# Designing an antibody Fv against CdiI

The target is the ribonuclease toxin immunity protein CdiI from Eubacteriales.

Target sequence: MRVSEEKEKYLKLYFEYICFLGELEIGAVKQMAQSKGQGAEYISCSFDPEDEDYKEGYVTLLFWKPADDEDTMIFIENSLFYERLLEVCNAHITKNSNDKELLDGYLNQIKKDLKIS

Starting Fv, with each chain numbered sequentially: VH: QVQLPESGPRLVKPSETLSLTCSVSGELSSKILWSVTWIRQHPGKGLEWIGNIKMTGTTDYSPSLKTRLTISIDTSKNQFYLRLNSATAADTAVYYCARSRHQYSFLGGYYFAIVVWGQGTTVTVSS VL: DIVMTQSPLSLPVTPGEPASISCRSSQSLLDSEGINLLDWYLQKPGQSPQLLIYLASKRFSGVPDRFSGSGSGTYFTLKISRVEAEDVGVYYCMQTYEYPFTFGQGTKVEIK

Predicted complex (target, then binder):
């Protein structure tokens, strides 16, 4: 297995959260590009070096109750997070081709911030 | 799947309490994204939103019914309840419970859709 | 309360031909992020309503691509590109911009 079962669980939960009925919320991707993170009341991601919980090379996912049974912090490798984000964004673009240039711009900024070549 | 525990007509006398139970089955991967919504449909007329309850127990009620309405949850049984006190003939309708998806957008939006509807329970308020 | 007004209230159709239903709101349903907070439902004869379109234009899973939603602000349209016999029933728009959520009166689509 390439990814632990725990990481797969939380990646799935996070990406379900930034979609509404399977449709990507572009605003979440915009926030990631602009603020090196994104979140709402119970679920967030961060890759901002100025955050206290920052771990170089990783995106930090936070799940507060009741989003999980316990408050949970999990570190996802930058390349893995970006791979999943790219999959979700490309699926959106397939259905909504007019959003391609906007989302590609956000993805390029996130890729730079995650230091992915 | 949303299911009501009983089907078929229900007769309620004026001034009595209308009580309905809705069982919700299926796996809920994230409780913060789902709620149960109650809707009613008056005879020969359209749909009226009654209220919501989130899996956390937070409720929203139609202002016109708020003083008579209680929506509640029993998480141990995955059951949702509607109580409407002091029933009148105007409360005659088909009552639906439904599983709703809701989500706060990070930038201030609130998205909502009624995704799975129950079969409906006919309630008649008559002496 | 936001008043939702549908037109027409009755729409006889011939199978194979297009159909269009409009929905107008008493105030804008456009949120601060440019998202229109309007859903469309179909109630087939003898059935419970089912979700067709959400956020004005997004087709719910399993809904045929002959259904499309469009519009913004106060005026919205549901289109059926080629009506089929199974498309009969009452169509409702619903705003989710503010409580209480409100439905249009319904548009009854039936075969001529």
């Amino acid at each position: 297995m390439r990814v632990s079962e725990e990481k797969e669980k939380y990646l799935k939960l996070y990406f379900e959260y930034i979609c509404f009925l399977g449709e990507l919320e572009i605003g979440a991707v915009k926030q990631m590009a602009q603020s090196k993170g994104q979140g709402a009341e119970y679920i967030s991601c961060s890759f901002d070096p100025e955050d206290e919980d920052y771990k170089e090379g990783y995106v930090t996912l936070l799940f507060w109750k009741p989003a999980d049974d316990e408050d949970t912090m999990i570190f996802i490798e930058n390349s893995l997070f970006y791979e999943r984000l790219l999959e979700v964004c490309n699926a959106h673009i397939t259905k909504n081709s007019n959003d391609k240039e906007l989302l590609d711009g956000y993805l390029n900024q996130i890729k730079k911030d995650l230091k992915i070549s | 799947q949303v299911q009501l525990p009983e089907s078929g007509p229900r007769l309620v006398k004026p001034s009595e309490t209308l009580s309905l139970t809705c069982s919700v089955s299926g796996e809920l991967s994230s409780k913060i994204l789902w709620s149960v919504t109650w809707i009613r449909q008056h005879p020969g007329k359209g749909l009226e939103w009654i209220g919501n309850i989130k899996m956390t127990g937070t409720t929203d009620y139609s202002p016109s019914l708020k003083t008579r309405l209680t929506i509640s949850i029993d998480t141990s049984k995955n059951q949702f309840y509607l109580r409407l006190n002091s029933a009148t003939a105007a409360d005659t309708a088909v009552y639906y419970c439904a599983r709703s998806r809701h989500q706060y957008s990070f930038l201030g939006g609130y998205y909502f859709a009624i995704v799975v509807w129950g079969q409906g329970t006919t309630v008649t308020v008559s002496s | 309360d936001i008043v939702m007004t549908q037109s027409p209230l009755s729409l006889p159709v011939t199978p194979g031909e297009p159909a269009s239903i409009s929905c107008r709101s008493s105030q804008s349903l456009l949120d601060s992020e440019g998202i229109n907070l309007l859903d469309w439902y179909l109630q087939k004869p003898g059935q419970s309503p089912q979700l067709l379109i959400y956020l004005a234009s997004k087709r719910f899973s399993g809904v045929p691509d002959r259904f499309s939603g469009s519009g913004s602000g106060t005026y919205f349209t549901l289109k059926i590109s080629r009506v089929e016999a199974e498309d009969v029933g009452v169509y409702y728009c619903m705003q989710t911009y503010e409580y209480p959520f409100t439905f249009g009166q319904g548009t009854k689509v039936e075969i001529k």

All structures and binding effects described here are computational predictions rather than experimental measurements.

## CDR-H1 and the surface around target L13

The first variant combines heavy-chain L28E and S30L, and predicted binding is improved over the starting design. In CDR-H1, S30 only grazes target L13, whereas L30 packs against target L13, I43 and F63, a nonpolar patch where a helix meets strand residues. Position 28 makes no lasting contact before or after. The leucine is therefore the likelier source of the gain, although the edits are not tested separately. Both carry forward in the reference, the best design so far.

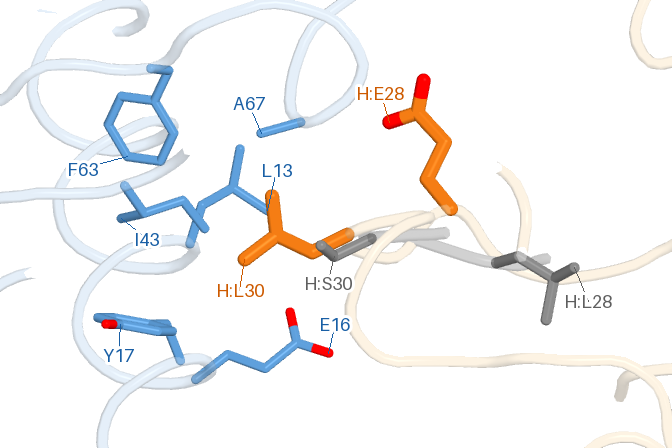
Heavy-chain S30L and L28E near target L13, I43 and F63, with old side chains in gray, new ones in orange and target residues in blue. Throughout, dashed lines are the polar contacts of just the one model drawn; the text goes by what most predictions agree on, which may be fewer bonds.

## CDR-H3 and the target's C19–L21 loop

With heavy-chain K31T, L33E, R101S and Y111A, predicted affinity falls sharply. In the reference, R101 of CDR-H3 hydrogen-bonds to the backbone of target E16 and C19 and lies against target F20 and L21. The short serine keeps only F20. A111 gives up the tyrosine's contact with target E25, and E33 loses the leucine's packing on target E16 and Y17. Position 31 stays clear of the target, while the unedited L30 loosens its hold on target L13 and I43.

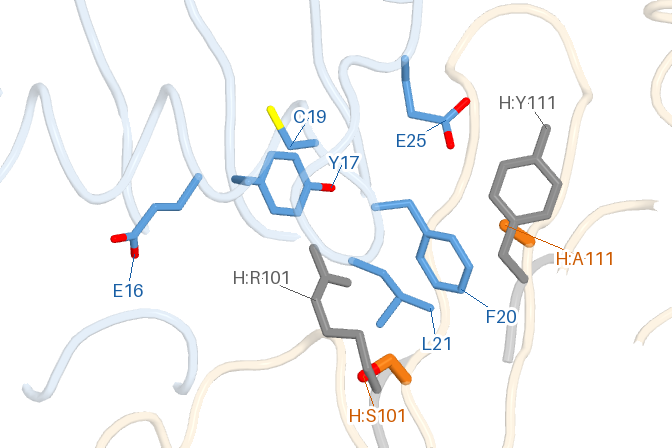
Heavy-chain R101S and Y111A with target E16, C19, F20, L21 and E25.

Heavy-chain R101E and Y111W, together with light-chain Y54H and F60Y, are predicted to weaken binding. W111 preserves the contacts with target F20 and E25, but E101 retains only target L21. A carboxylate cannot replace arginine as a donor to backbone carbonyls. In the light chain, framework residue Y54 packs on target F20, L21 and E23 and bonds to the L21 backbone, whereas histidine keeps only the L21 packing. Y60 in CDR-L2 also eases away from that leucine.

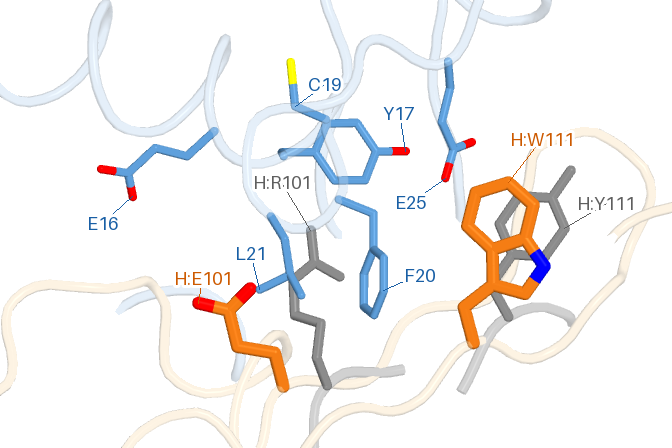
Heavy-chain R101E and Y111W with target E16, C19, F20, L21 and E25.

The next variant carries heavy-chain L30K, R101I and L107T with light-chain F60M. Predicted binding is greatly reduced. I101 still packs on target F20 and L21, but its hydrocarbon side chain cannot supply the hydrogen bonds. K30 leaves the nonpolar patch, T107 loses target G27, and M60 only brushes target L21. With losses spread so widely, no single edit can be blamed.

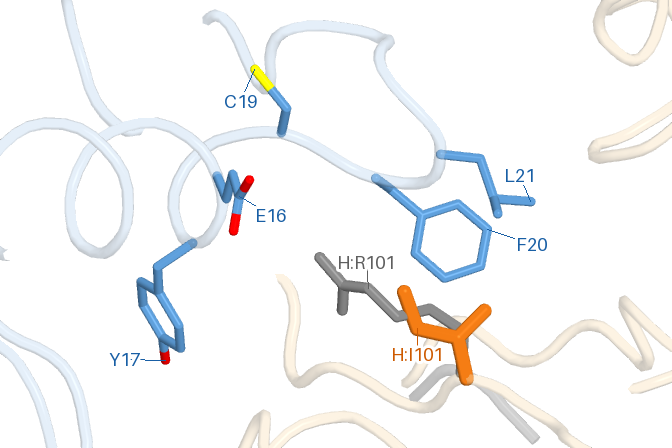
Heavy-chain R101I with target E16, C19, F20 and L21.

## Side chains in the heavy-chain loops

Predicted affinity decreases with heavy-chain L30D and S105R. In CDR-H3, R105 forms a salt bridge with target E25, which the serine scarcely reaches. D30, however, abandons target L13, I43 and F63 and puts a negative charge near target E16, and neighboring CDR-H1 contacts also lapse. The lost packing and the repulsion probably outweigh the new ion pair.

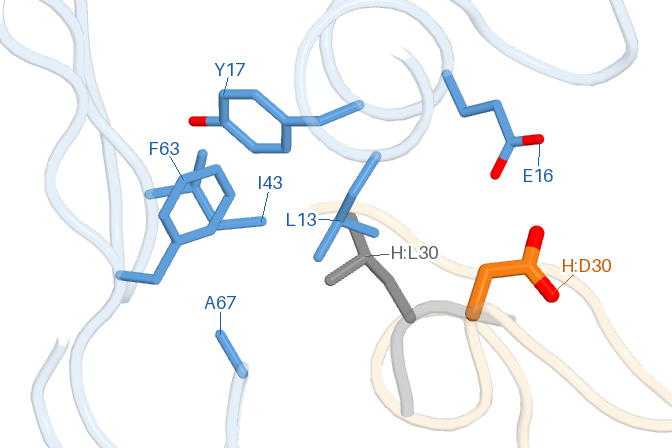
Heavy-chain L30D with target L13, E16, I43 and F63.

Pairing heavy-chain R101K with Y111G reduces predicted binding. Lysine conserves the charge, yet loses the backbone hydrogen bonds and keeps only target L21. G111 has no ring to lay against target F20 and E25. Heavy-chain Y104 gains packing on target Y17, but Q103 loses its bond to that residue's backbone. The contacts suggest that position 101 uses arginine's reach and broad guanidinium group as well as its charge.

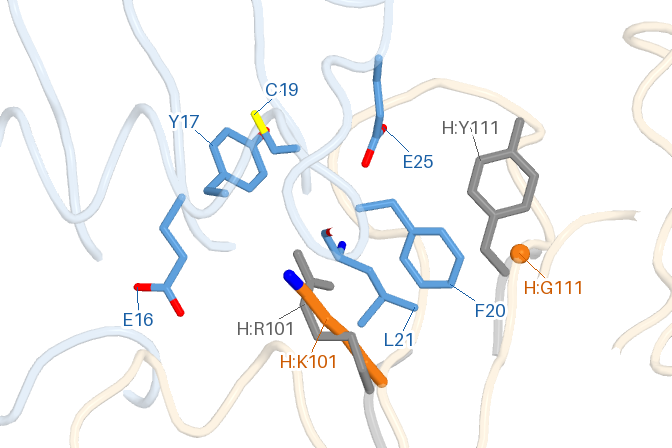
Heavy-chain R101K and Y111G with target E16, C19, F20, L21 and E25.

Heavy-chain L30Y and T56M are predicted to weaken binding. The tyrosine packs on target L13 and I43 but misses F63. In CDR-H2, M56 exchanges the threonine's contact with target Y42 for one with P66. Both side chains are larger, but neither extends the packing overall.

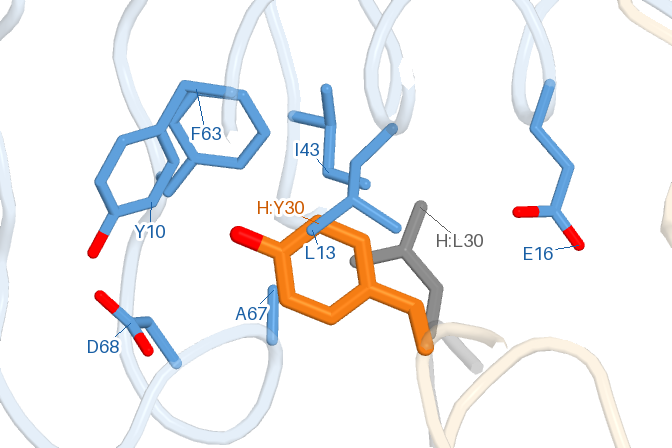
Heavy-chain L30Y with target L13, E16, I43 and F63.

When heavy-chain L30F accompanies L107Y, predicted affinity falls. Y107 meets target G27 as the leucine does, while F30 keeps only target L13. Phenylalanine is amply hydrophobic, so shape is the likely difficulty: a branched leucine seems to span this patch better than a flat ring. The reference remains the L28E/S30L design.

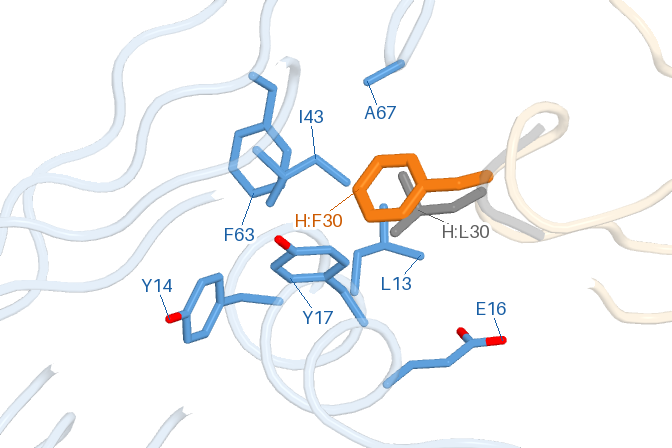
Heavy-chain L30F with target L13, I43 and F63.

## Contacts around target E16, F20 and Y42

With heavy-chain S29G and A113V, predicted affinity rises. In CDR-H3, A113 only skims target F20 and L21, and the larger valine packs on both. G29 surrenders the serine's hydrogen bond to target E16, but the backbone of neighboring L30 now bonds to E16 instead, perhaps because glycine lets the loop adjust. Heavy-chain Q103 loses a hydrogen bond to target E25. Either edit could account for the net gain, and both enter the reference.

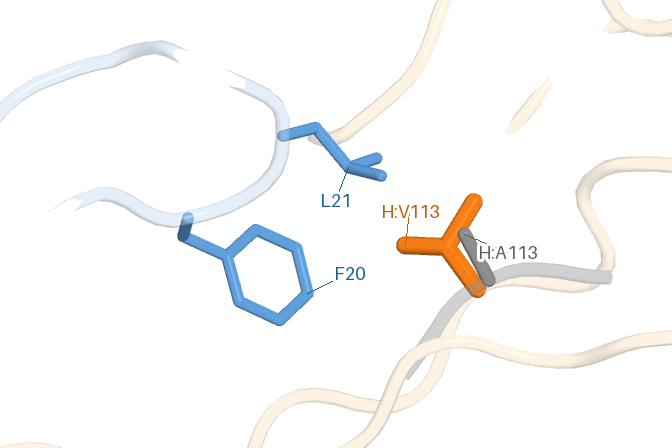
Heavy-chain A113V with target F20 and L21.

Heavy-chain E28K and L33M lower predicted affinity. M33 keeps target Y17 but loses E16, and K28 forms no salt bridge with E16 despite its opposite charge. The bond from the L30 backbone to target E16 disappears, as does L107 packing on target G27. One reading is that these edits unsettle the fit of CDR-H1 against the helix.

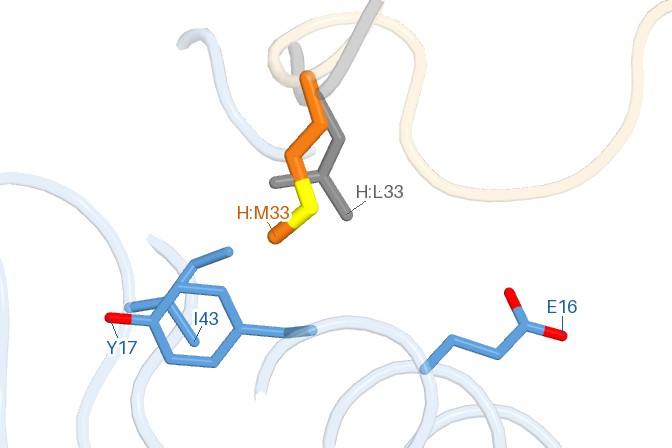
Heavy-chain L33M with target E16, Y17 and I43.

Predicted binding is much reduced by heavy-chain I32L, T56V and Y111H with light-chain Y54R. L32 trades target P66 for I43, and V56 packs on P66, so this edge is mostly rearranged. R54 gains a salt bridge with target E23 but loses L21, and H111 no longer meets target F20. Heavy-chain Q103, F106 and L107 lose contacts too. Weaker coverage of the F20–L21 pair and a disturbed CDR-H3 may explain why the salt bridge does not compensate.

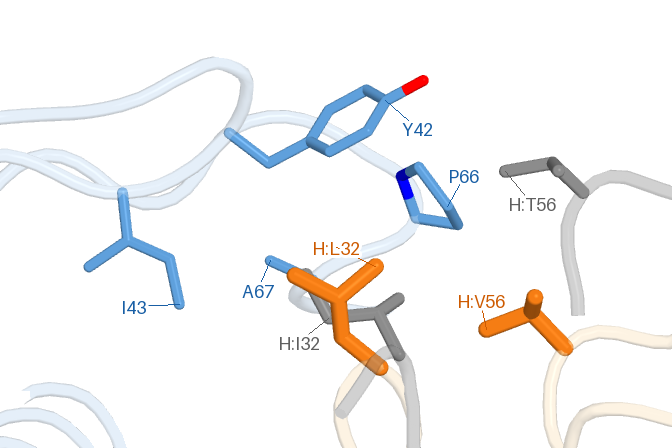
Heavy-chain I32L and T56V with target Y42, I43, P66 and A67.

Combining heavy-chain G29A, I32L, L33P and Q103L is predicted to weaken binding severely. The complex cannot be modelled with confidence, so the new contacts are unknown. In the reference, I32 rests on target Y42, P66 and A67, L33 on target E16 and Y17, and Q103 bonds to the Y17 backbone. Proline could distort CDR-H1, and a leucine side chain cannot make the glutamine's bond, but these are chemical inferences only.

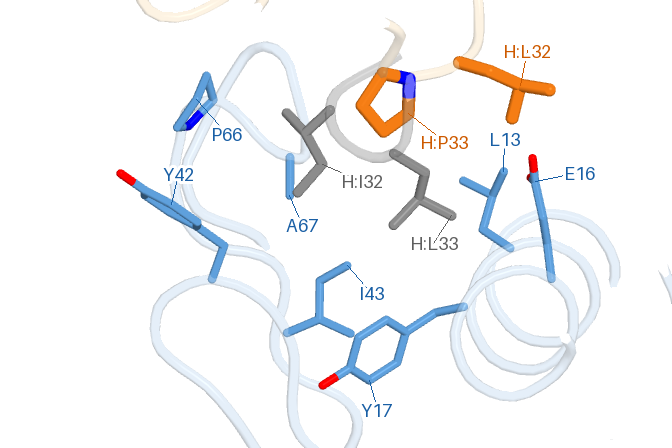
Heavy-chain I32L and L33P, with the variant superimposed on the reference pose, near target E16, Y17, Y42, P66 and A67.

## The loops and their surroundings

The next variant has heavy-chain V36I and S100A with light-chain E33D and E98Q, and predicted affinity increases. These positions lie in CDR-H1, CDR-H3, CDR-L1 and CDR-L3, respectively, and none holds a steady contact with the target before or after. Packing on target Y42 merely passes from heavy-chain I32 to T56. The contacts do not explain the gain, though better internal support for the loops is possible. All four edits join the reference.

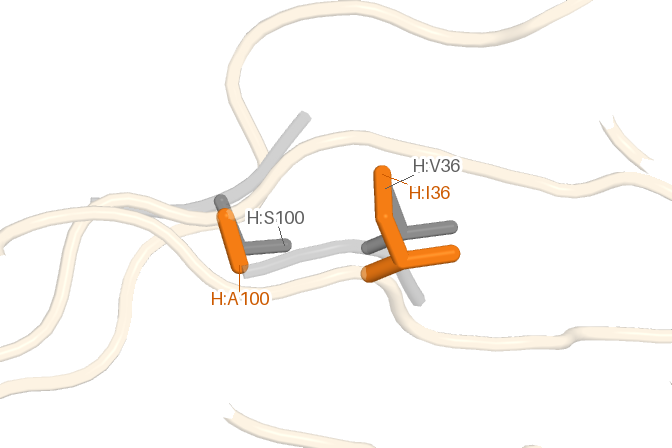
Heavy-chain V36I and S100A, with no target residue near enough to be shown.

Heavy-chain G29F and V113L cause predicted affinity to fall steeply. L113 packs on target F20 and L21 just as valine does, and F29, like glycine, only grazes target L13 and E16. The losses appear elsewhere: the L30 backbone bond to target E16, Q103 packing on target Y17 and F106 packing on target Q31. The extra bulk may displace neighboring residues while adding no contact of its own.

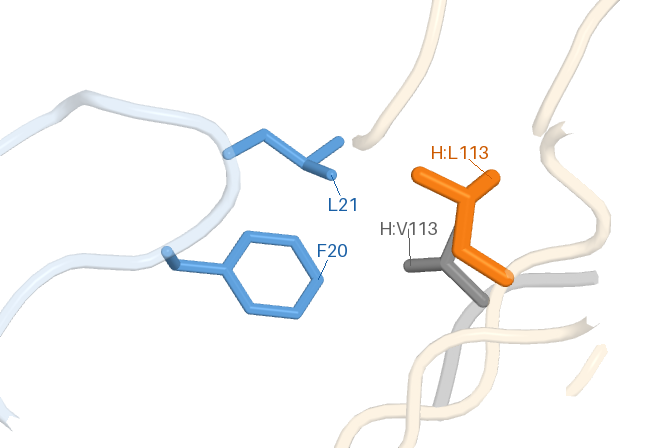
Heavy-chain V113L with target F20 and L21.

With heavy-chain R101H, S105H and F106L plus light-chain K58R, predicted binding is strongly reduced. In the reference, F106 of CDR-H3 nestles among target Y17, I18, E25, G27, A28, Q31 and Q38, and its backbone bonds to E25 and Q31. Leucine keeps only the packing on G27 and Q31, suggesting that this site suits a broad ring. H101 loses the bond to the target C19 backbone, and H105 remains marginal. A new salt bridge from R58 in CDR-L2 to target E25 does not offset the losses.

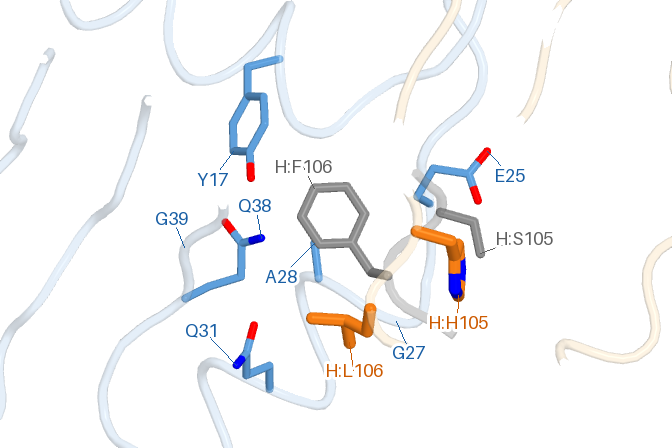
Heavy-chain F106L and S105H with target Y17, E25, G27, A28, Q31 and Q38.

Heavy-chain G29H, L30R and S105G with light-chain Y54W lower predicted affinity substantially. R30 forms a salt bridge with target E16 and keeps L13, but gives up I43, F63 and the backbone bond to E16. H29 and G105 make only glancing contact. W54 extends its packing from target L21 to F20 and E23, while neighboring light-chain L55 loses F20. Trading the leucine's fit for a charge pair is a plausible cost, though it is not isolated.

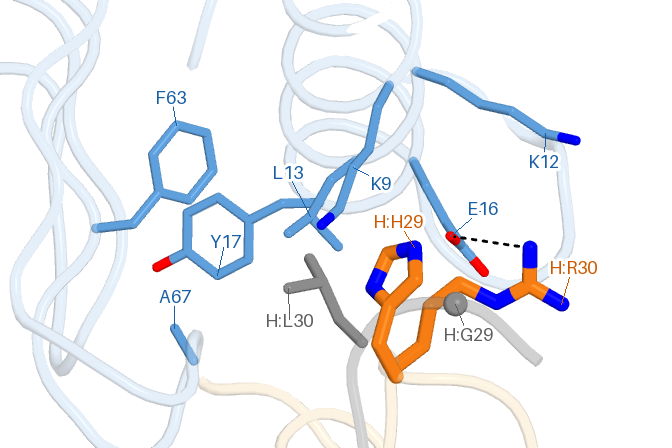
Heavy-chain L30R and G29H with target L13, E16, Y17 and F63.

## The assembled interface

The best design overall carries heavy-chain L28E, S29G, S30L, V36I, S100A and A113V with light-chain E33D and E98Q. Its predicted binding is greatly improved over the start, and its interface is modelled with confidence.

Final Fv: VH: QVQLPESGPRLVKPSETLSLTCSVSGEEGLKILWSITWIRQHPGKGLEWIGNIKMTGTTDYSPSLKTRLTISIDTSKNQFYLRLNSATAADTAVYYCARARHQYSFLGGYYFVIVVWGQGTTVTVSS VL: DIVMTQSPLSLPVTPGEPASISCRSSQSLLDSDGINLLDWYLQKPGQSPQLLIYLASKRFSGVPDRFSGSGSGTYFTLKISRVEAEDVGVYYCMQTYQYPFTFGQGTKVEIK

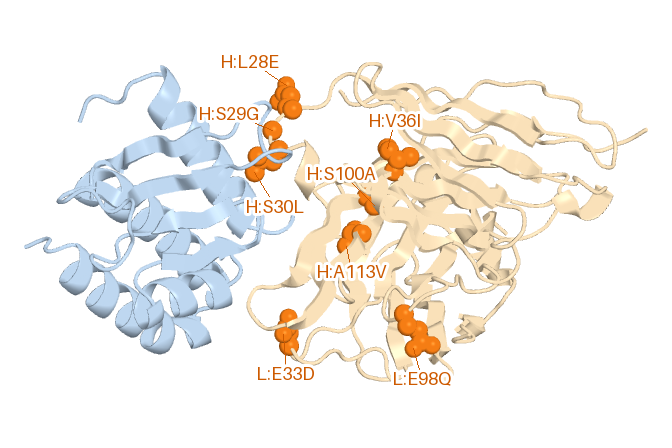
The final complex, with the target in pale blue, the binder in pale orange and side chains that differ from the start as orange spheres.

## What CdiI asks of a binder

Because edits come in groups, preferences at individual positions are inferences. In CDR-H1, the predictions favor leucine at heavy-chain 30, spanning target L13, I43 and F63, with glycine before it and its backbone bonded to target E16. They also favor keeping heavy-chain L33 against target E16 and Y17, with I32 and T56 covering the edge formed by target P66, A67 and Y42.

Around target F20 and L21, the predictions favor close packing from heavy-chain Y111, V113 and V115 and light-chain Y54 and L55. Heavy-chain R101 and Q103 add hydrogen bonds to the target backbone at C19 and Y17, and every variant that replaces the arginine has lower predicted affinity. Heavy-chain F106 supplies a ring for the site between target Y17 and Q31, with L107 alongside on target G27.

The predictions disfavor charged or aromatic residues at heavy-chain 30, added bulk at 29, and shrinking the side chains at 101, 106 or 111. They also disfavor buying salt bridges to target E16, E23 or E25 at the expense of nonpolar packing and backbone hydrogen bonds.